The target is the bacterial protein Lin0065.

Target sequence: MSTKFAKYKEVIYKVSKIGDNTVRLVSSNEQDIQKGFVKKEYPDNYLNKEKLPDLYICEVDFSCIKELYEISDIVVYKEKEFESITETKDFFRIGTINTEIAKELNFERTDKYYYEKWVPKNEVKIEKERKNIPLN

Starting binder sequence: MSEPRKEEVREKYFKKLLRGLEKYKDDEKEMTKFKNKTVEILKKKFGFTQDEAEELVEKAQVYYTINN

The two are predicted to dock like this:
Amino acid sequence: MSTKFAKYKEVIYKVSKIGDNTVRLVSSNEQDIQKGFVKKEYPDNYLNKEKLPDLYICEVDFSCIKELYEISDIVVYKEKEFESITETKDFFRIGTINTEIAKELNFERTDKYYYEKWVPKNEVKIEKERKNIPLN
Amino acid sequence: MSEPRKEEVREKYFKKLLRGLEKYKDDEKEMTKFKNKTVEILKKKFGFTQDEAEELVEKAQVYYTINN
Repeated sequence: MSTKFAKYKEVIYKVSKIGDNTVRLVSSNEQDIQKGFVKKEYPDNYLNKEKLPDLYICEVDFSCIKELYEISDIVVYKEKEFESITETKDFFRIGTINTEIAKELNFERTDKYYYEKWVPKNEVKIEKERKNIPLN
Repeated sequence: MSEPRKEEVREKYFKKLLRGLEKYKDDEKEMTKFKNKTVEILKKKFGFTQDEAEELVEKAQVYYTINN
């Protein structure tokens, strides 16, 4: 699992989309209207509308972005590192292309070159990996 | 149903919800019917609680709004 972030006007925001020349920033902070964020309204017929989070969206050119990066979760299970695919309340879905490790640890083959397994959260450690995304 | 199997159902129905939010965006009556049907399927076929089923719909609504 991973999340993208951008530094815009000295604040780090989540990124929902990277376009050809633009980045879509997401905020829950009403003050960001002053930076050009626009409040997104939910339709009146949305389920439990009053409980949904406030959303402020801003699309900006790459030229306005100081940093653009991705934080990925790396799952350490049985002293080996794996990709984090998804999670439930108590489990991670982890994956690898390494056939030898997958066989040793009883992973399920899910594609020609890919192996996956559900593992309990209490048997793992999570490490964060930062990867910079090039700006043009 | 186990948590991993419930998560597979959530992934499937999250995608269905996103498609339905787009499909019925201009038809309030059909949108309401679609959401209600989805909640009932999750509860009756897959053993979700009302809260669990509504949470999935809520997440899909937020995601759709962010991206559209």

Every structure and every effect on binding below comes from a model's prediction of the interface, not from measurement.

## Step 1

Q: Binder Glu11 (helix 1) grazes target Thr86, while Glu58 (helix 3) hydrogen-bonds to target Asn48 and touches Leu52. What do Glu11→Asp and Glu58→Ile do?

A: They are expected to reduce affinity sharply, so the starting design remains the baseline. Asp11 has no steady partner. Ile58 touches target Asn48, Lys51 and Leu52, but its side chain cannot hydrogen-bond, a likely cost.

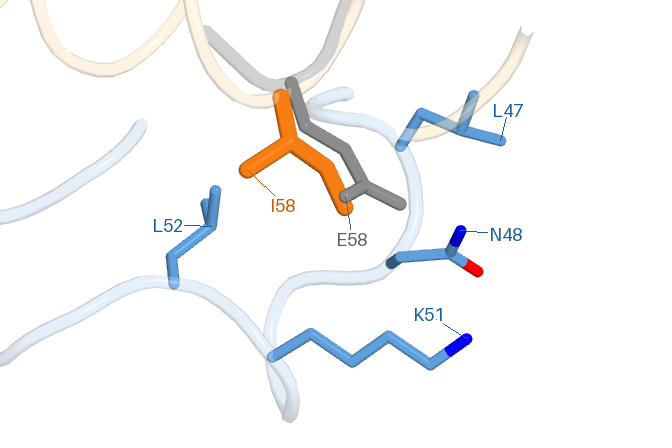
Glu58→Ile (old side chain gray, new orange) beside target Asn48, Lys51 and Leu52 (blue). In every panel, a dashed line is a polar contact in that particular model; a bond that most other predictions lack is treated as absent in the text.

## Step 2

Q: In helix 3, Ile66 rests on target Val26 and Leu55, and Asn67 makes a backbone hydrogen bond with target Arg24. What about Ile66→Glu with Asn67→Glu?

A: Predicted affinity hardly moves, and neither swap is kept. Glu66 retains the packing, adding a salt bridge to target Lys14 and backbone bonds to Ser16 and Arg24. Glu67 trades its bond for contact with target Ser16, so gains and losses may cancel.

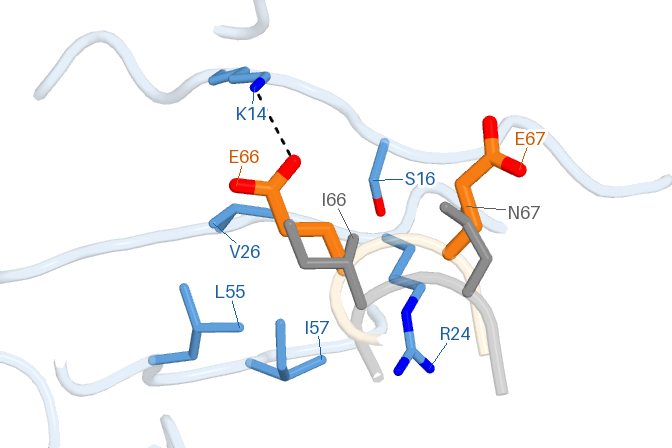
Ile66→Glu and Asn67→Glu near target Lys14, Ser16 and Arg24.

## Step 3

Q: Pro4 (helix 1) lies against target Phe91 and Trp118, and Ile66 against target Val26 and Leu55. How do Pro4→Val and Ile66→Ser fare?

A: Little change in binding is expected, and the baseline stays. Val4 keeps both aromatic partners. Ser66 loses its packing but gains a backbone bond to target Ser16, suggesting that a hydrophobic side chain is optional here.

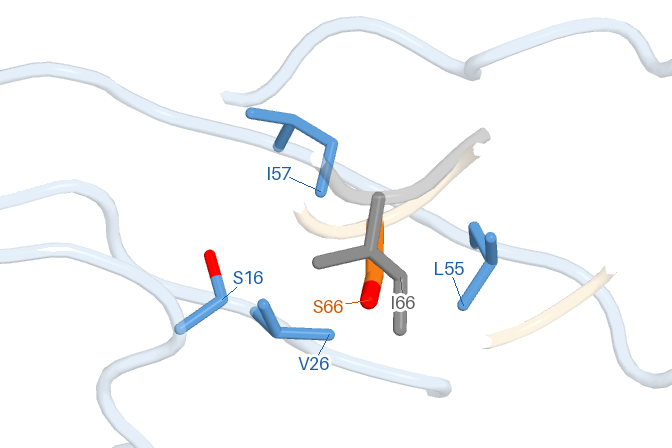
Ile66→Ser beside target Ser16, Val26 and Leu55.

## Step 4

Q: Met31 (helix 2) only brushes target Asn45, as Tyr64 (helix 3) does target Tyr46. What follows from Met31→Lys and Tyr64→Trp?

A: The pair is expected to hurt badly and is dropped. Lys31 finds no lasting contact, and Trp64 stays marginal. Although contacts appear elsewhere, binder Leu21 leaves target Tyr46, which may be the costlier change.

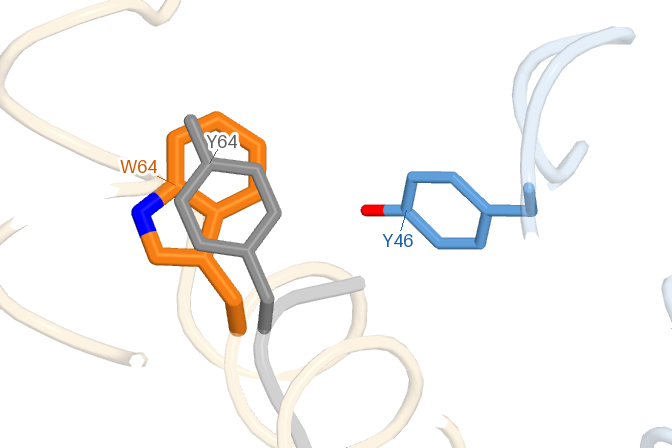
Tyr64→Trp beside target Tyr46.

## Step 5

Q: Leu21 (helix 1) meets target Tyr46, and Val57 (helix 3) meets target Leu47. What happens with Leu21→Ile and Val57→Leu?

A: These swaps are expected to reduce affinity greatly and are discarded. The model cannot place the binder reliably. Since both residues stay hydrophobic, shape may matter at one or both sites.

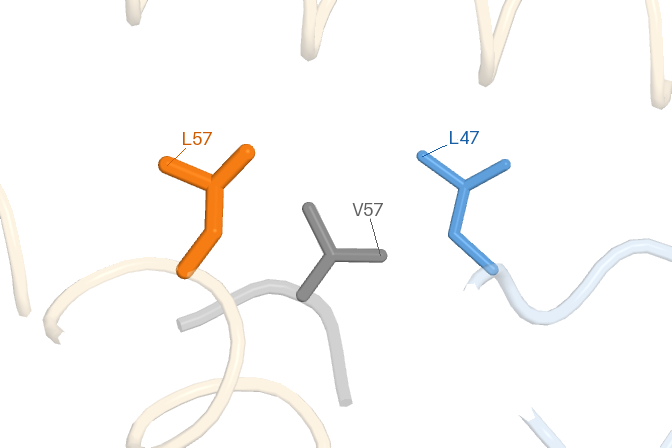
Val57→Leu next to target Leu47.

## Step 6

Q: Helix 3 residues Glu54 and Glu58 both hydrogen-bond to target Asn48. What comes of Glu54→Asp and Glu58→Thr?

A: They are expected to hurt, so the baseline holds. Asp54 still touches target Leu47, and Thr58 target Leu52, but both bonds vanish, probably because the shorter side chains cannot reach. Binder Val62 also loses some packing.

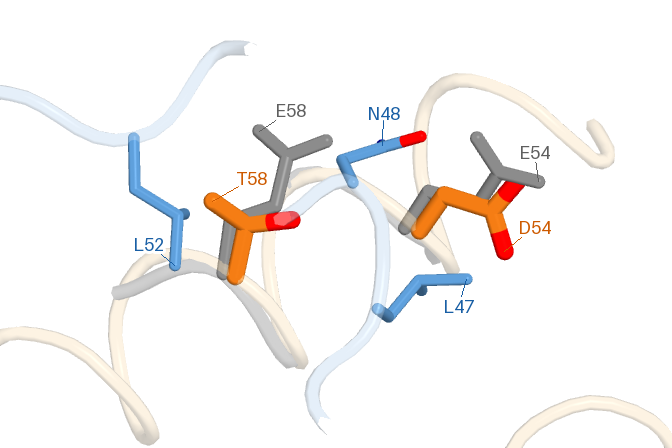
Glu54→Asp and Glu58→Thr with target Leu47, Asn48 and Leu52.

## Step 7

Q: Glu28 (helix 2) leans on target Asn45, and Ile66 on target Val26 and Leu55. What do Glu28→Tyr and Ile66→Tyr bring?

A: Lower affinity is expected, and both are set aside. Each tyrosine adds backbone bonding, but Tyr66 leaves target Leu55 and binder Val62 leaves target Tyr42. The added bulk may unsettle helix 3.

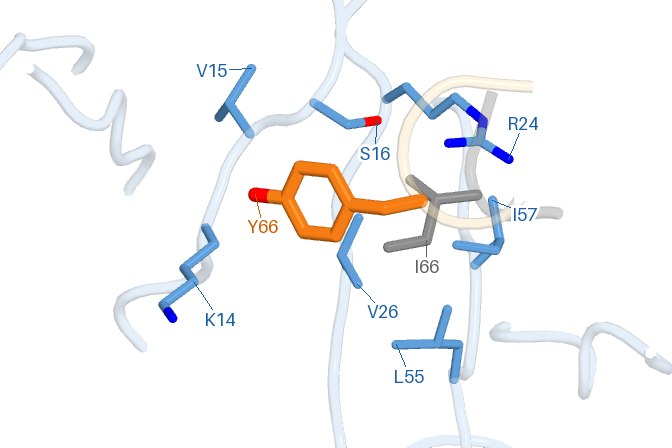
Ile66→Tyr among target Ser16, Arg24, Val26 and Leu55.

## Step 8

Q: Glu54 bonds to target Asn48, while Val62 (helix 3) nestles among target Tyr42, Leu52, Pro53 and Leu55. How about Glu54→Asp with Val62→Ile?

A: The combination is expected to hurt and is not kept. Asp54 again loses the bond, and Ile62 holds only target Leu52 and Pro53. Either loss could be responsible.

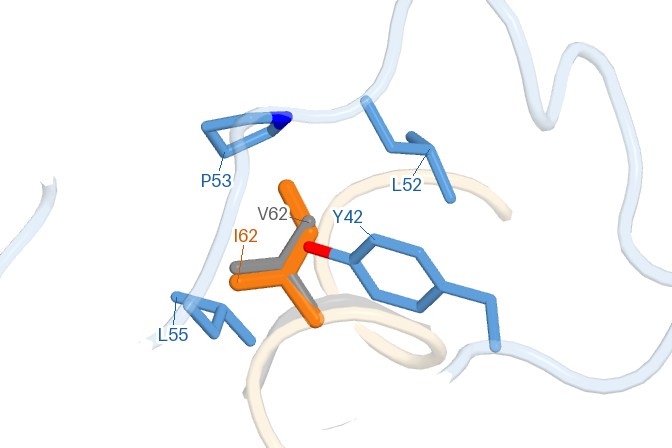
Val62→Ile among target Tyr42, Leu52, Pro53 and Leu55.

## Step 9

Q: Val62 occupies that hydrophobic patch, and Asn67 has its backbone bond with target Arg24. What results from Val62→Ile and Asn67→Trp?

A: A steep fall in affinity is expected, leaving the baseline unchanged. No dependable binding arrangement emerges, so contacts cannot explain the result.

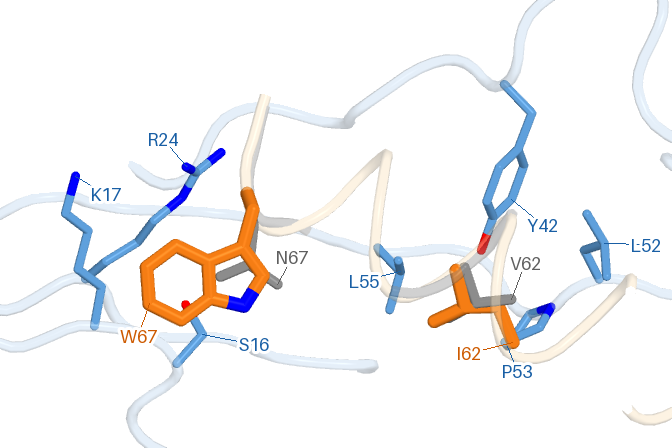
Val62→Ile and Asn67→Trp with target Arg24, Tyr42 and Leu55.

## Step 10

Q: Leu21 contacts target Tyr46, and Ile66 contacts target Val26 and Leu55. What is the effect of Leu21→His and Ile66→Trp?

A: They are expected to reduce affinity and are dropped. Both keep their partners, and Trp66 adds bonds to target Ser16, Arg24 and Tyr42. However, binder Lys35 loses its bond to target Asn45, and binder Thr65 leaves target Leu55, perhaps outweighing the gains.

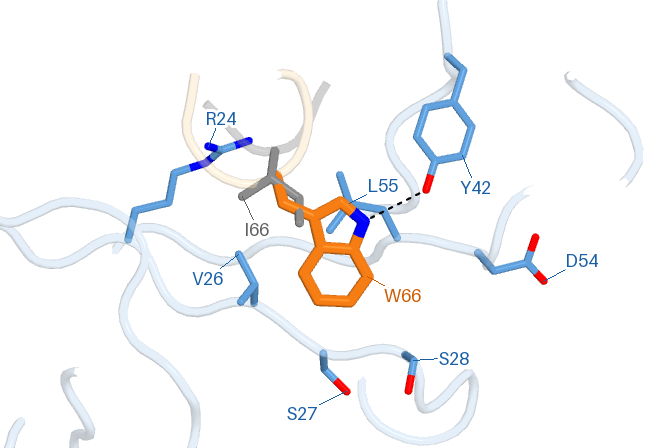
Ile66→Trp near target Arg24, Val26, Tyr42 and Leu55.

## Step 11

Q: Glu3 (helix 1) hydrogen-bonds along target Thr88 to Asp90, despite the latter's like charge. Gln61 (helix 3) touches target Tyr46 and bonds to the backbone of Leu47. What do Glu3→Ile and Gln61→Phe do?

A: They are expected to hurt severely, and neither survives. The binder's placement becomes uncertain, plausibly because neither new side chain can hydrogen-bond.

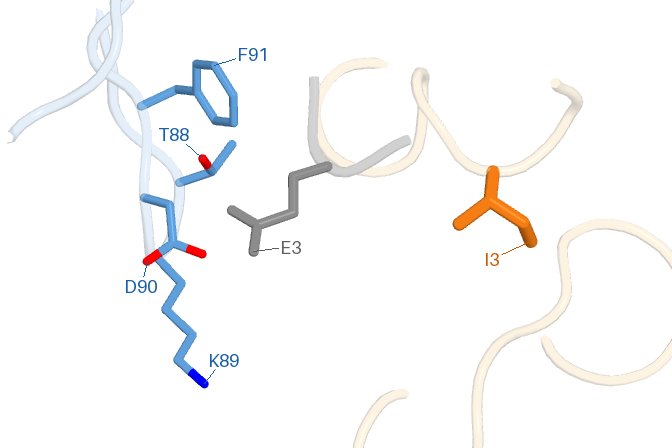
Glu3→Ile, overlaid on the baseline's pose, near target Thr88, Asp90 and Phe91.

## Step 12

Q: Glu8 (helix 1) skims target Trp118, and Val57 sits against target Leu47. How do Glu8→Gln and Val57→Glu fare?

A: Much weaker binding is expected, so the baseline stands. Gln8 has no stable contact. Glu57 still meets target Leu47, but a charge against that hydrophobic side chain is probably unfavorable.

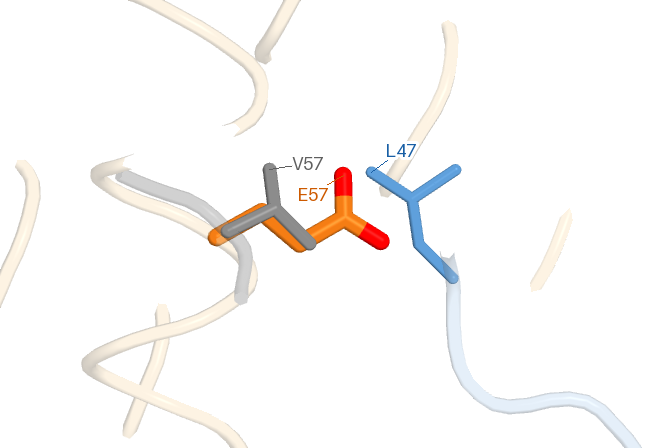
Val57→Glu beside target Leu47.

## Step 13

Q: Val57 touches target Leu47, and Thr65 (helix 3) touches target Lys40, Tyr42 and Leu55. What about Val57→Gly and Thr65→Lys?

A: This pair is expected to reduce affinity greatly and is discarded. With no trustworthy pose, the reasons are tentative: glycine removes packing and can loosen a helix, while lysine may repel target Lys40.

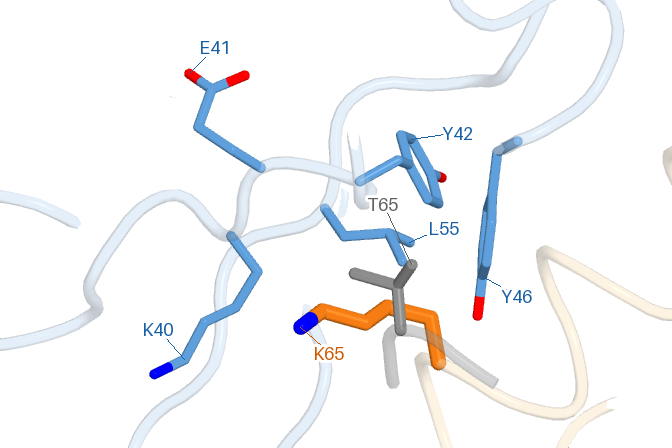
Thr65→Lys near target Lys40, Tyr42 and Leu55.

## Step 14

Q: Glu54 engages target Leu47 and Asn48, and Val62 the patch around target Pro53. What follows from Glu54→Tyr and Val62→Leu?

A: Together they are expected to hurt heavily, and the baseline remains. The complex cannot be modelled confidently, though a lost bond or a crowded patch would fit earlier steps.

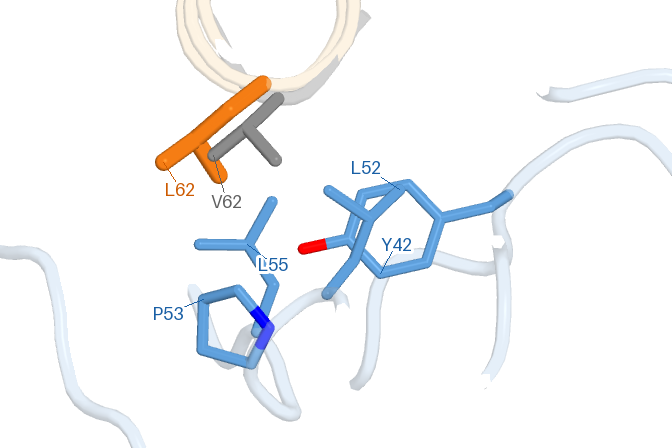
Val62→Leu among target Tyr42, Leu52, Pro53 and Leu55.

## Step 15

Q: Pro4 rests on target Phe91 and Trp118, and Glu28 on target Asn45. What happens with Pro4→Gln and Glu28→Ser?

A: The swaps are expected to enhance affinity, and both enter the baseline. Gln4 keeps the aromatic contacts, Ser28 hydrogen-bonds to target Asn45, and binder Glu7 now reaches target Thr86. The new bond or a more regular helix without proline could contribute.

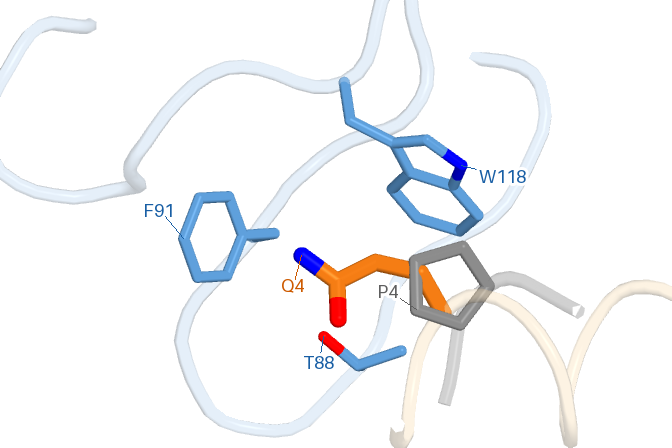
Pro4→Gln beside target Thr88, Phe91 and Trp118.

## Step 16

Q: Glu7 (helix 1) bonds to target Thr86 and touches Trp118, while binder Thr32 (helix 2) lacks a steady partner. What do Glu7→Gln and Thr32→Val bring?

A: They are expected to help, and both are carried forward. Gln7 keeps those contacts and adds target Thr88, while Val32 just grazes target Asn45. Removing a charge near target Glu87 may be useful, but neither swap is tested alone.

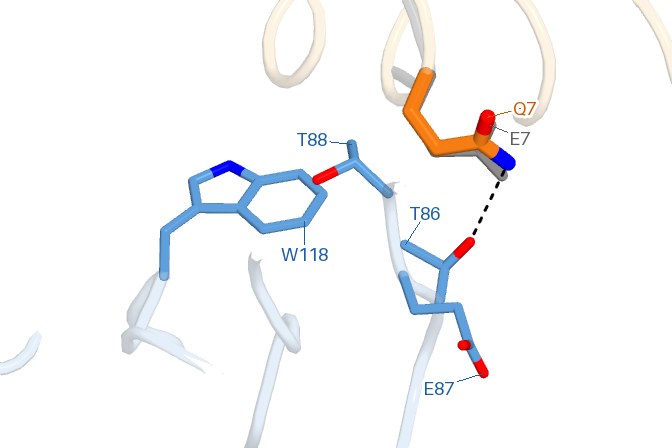
Glu7→Gln with target Thr86, Glu87, Thr88 and Trp118.

## Step 17

Q: Thr65 meets target Lys40, Tyr42 and Leu55. Ile66 meets target Val26 and Leu55, now with a backbone bond to Arg24. How about Thr65→Val and Ile66→Val?

A: Affinity is expected to stay level, and neither is adopted. Val65 exchanges target Leu55 for Tyr46, and Val66 keeps its packing. Both gain backbone bonds as binder Asn67 loses its own, apparently an even trade.

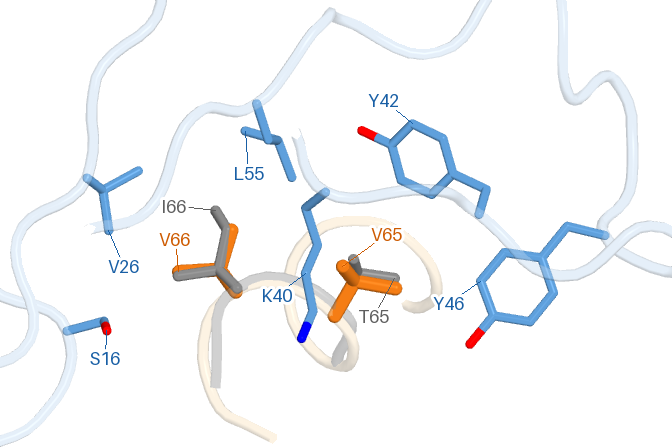
Thr65→Val and Ile66→Val near target Val26, Lys40, Tyr42 and Leu55.

## Step 18

Q: Gln4 lies on target Phe91 and Trp118, and Val62 on target Tyr42, Leu52, Pro53 and Leu55. What results from Gln4→Leu and Val62→Phe?

A: They are expected to reduce affinity sharply and are dropped. Leu4 adds target Thr88, but Phe62 loses target Leu52 and binder Leu21 loses target Tyr46. The large ring may shift the binder.

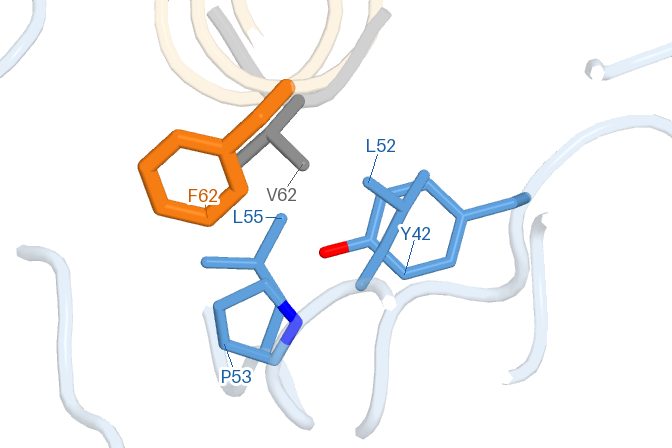
Val62→Phe among target Tyr42, Leu52, Pro53 and Leu55.

## Step 19

Q: Glu55 (helix 3) makes no lasting contact, while Ile66 engages target Arg24, Val26 and Leu55. What do Glu55→Lys and Ile66→Val do?

A: They are expected neither to help nor to hurt appreciably, so the baseline stays. Lys55 remains unengaged, and Val66 keeps its partners while adding a backbone bond to target Ser16. Both sites seem tolerant.

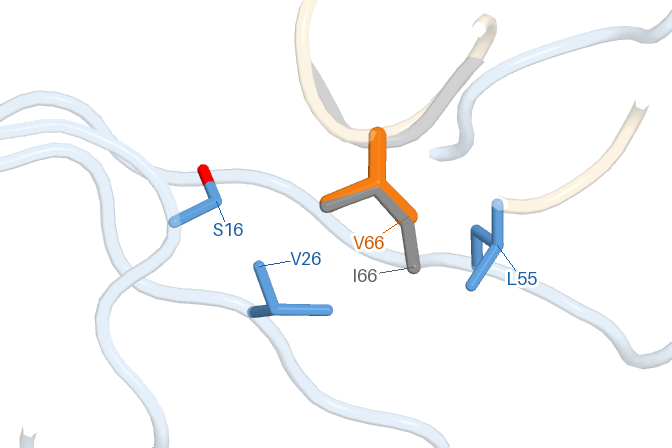
Ile66→Val beside target Ser16, Val26 and Leu55.

## What the target wants

The best design carries Pro4→Gln, Glu7→Gln, Glu28→Ser and Thr32→Val. It has a confidently modelled interface and is expected to bind far better than the start.

Final sequence: MSEQRKQEVREKYFKKLLRGLEKYKDDSKEMVKFKNKTVEILKKKFGFTQDEAEELVEKAQVYYTINN

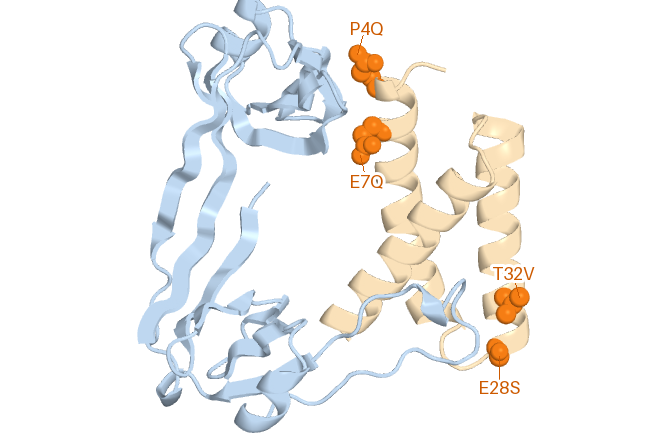
The final complex, with the target pale blue, the binder pale orange and changed side chains as orange spheres.

The predictions favor an interface carried by binder helix 3: long Glu54 and Glu58 bonding to target Asn48, compact Val57 and polar Gln61 against target Leu47, and small Val62 and Thr65 beside target Tyr42. Binder Leu21 supports it at target Tyr46. They also favor neutral polar residues on the other helices, with Gln4 and Gln7 by target Trp118 and Ser28 at target Asn45.

Because the swaps come in pairs, individual preferences are inferred. Binder position 66 appears to accept valine, serine or glutamate. The predictions argue against aromatic rings there, anything larger than valine at 62, shorter side chains at 54 and 58, and replacing Val57 with leucine, glutamate or glycine.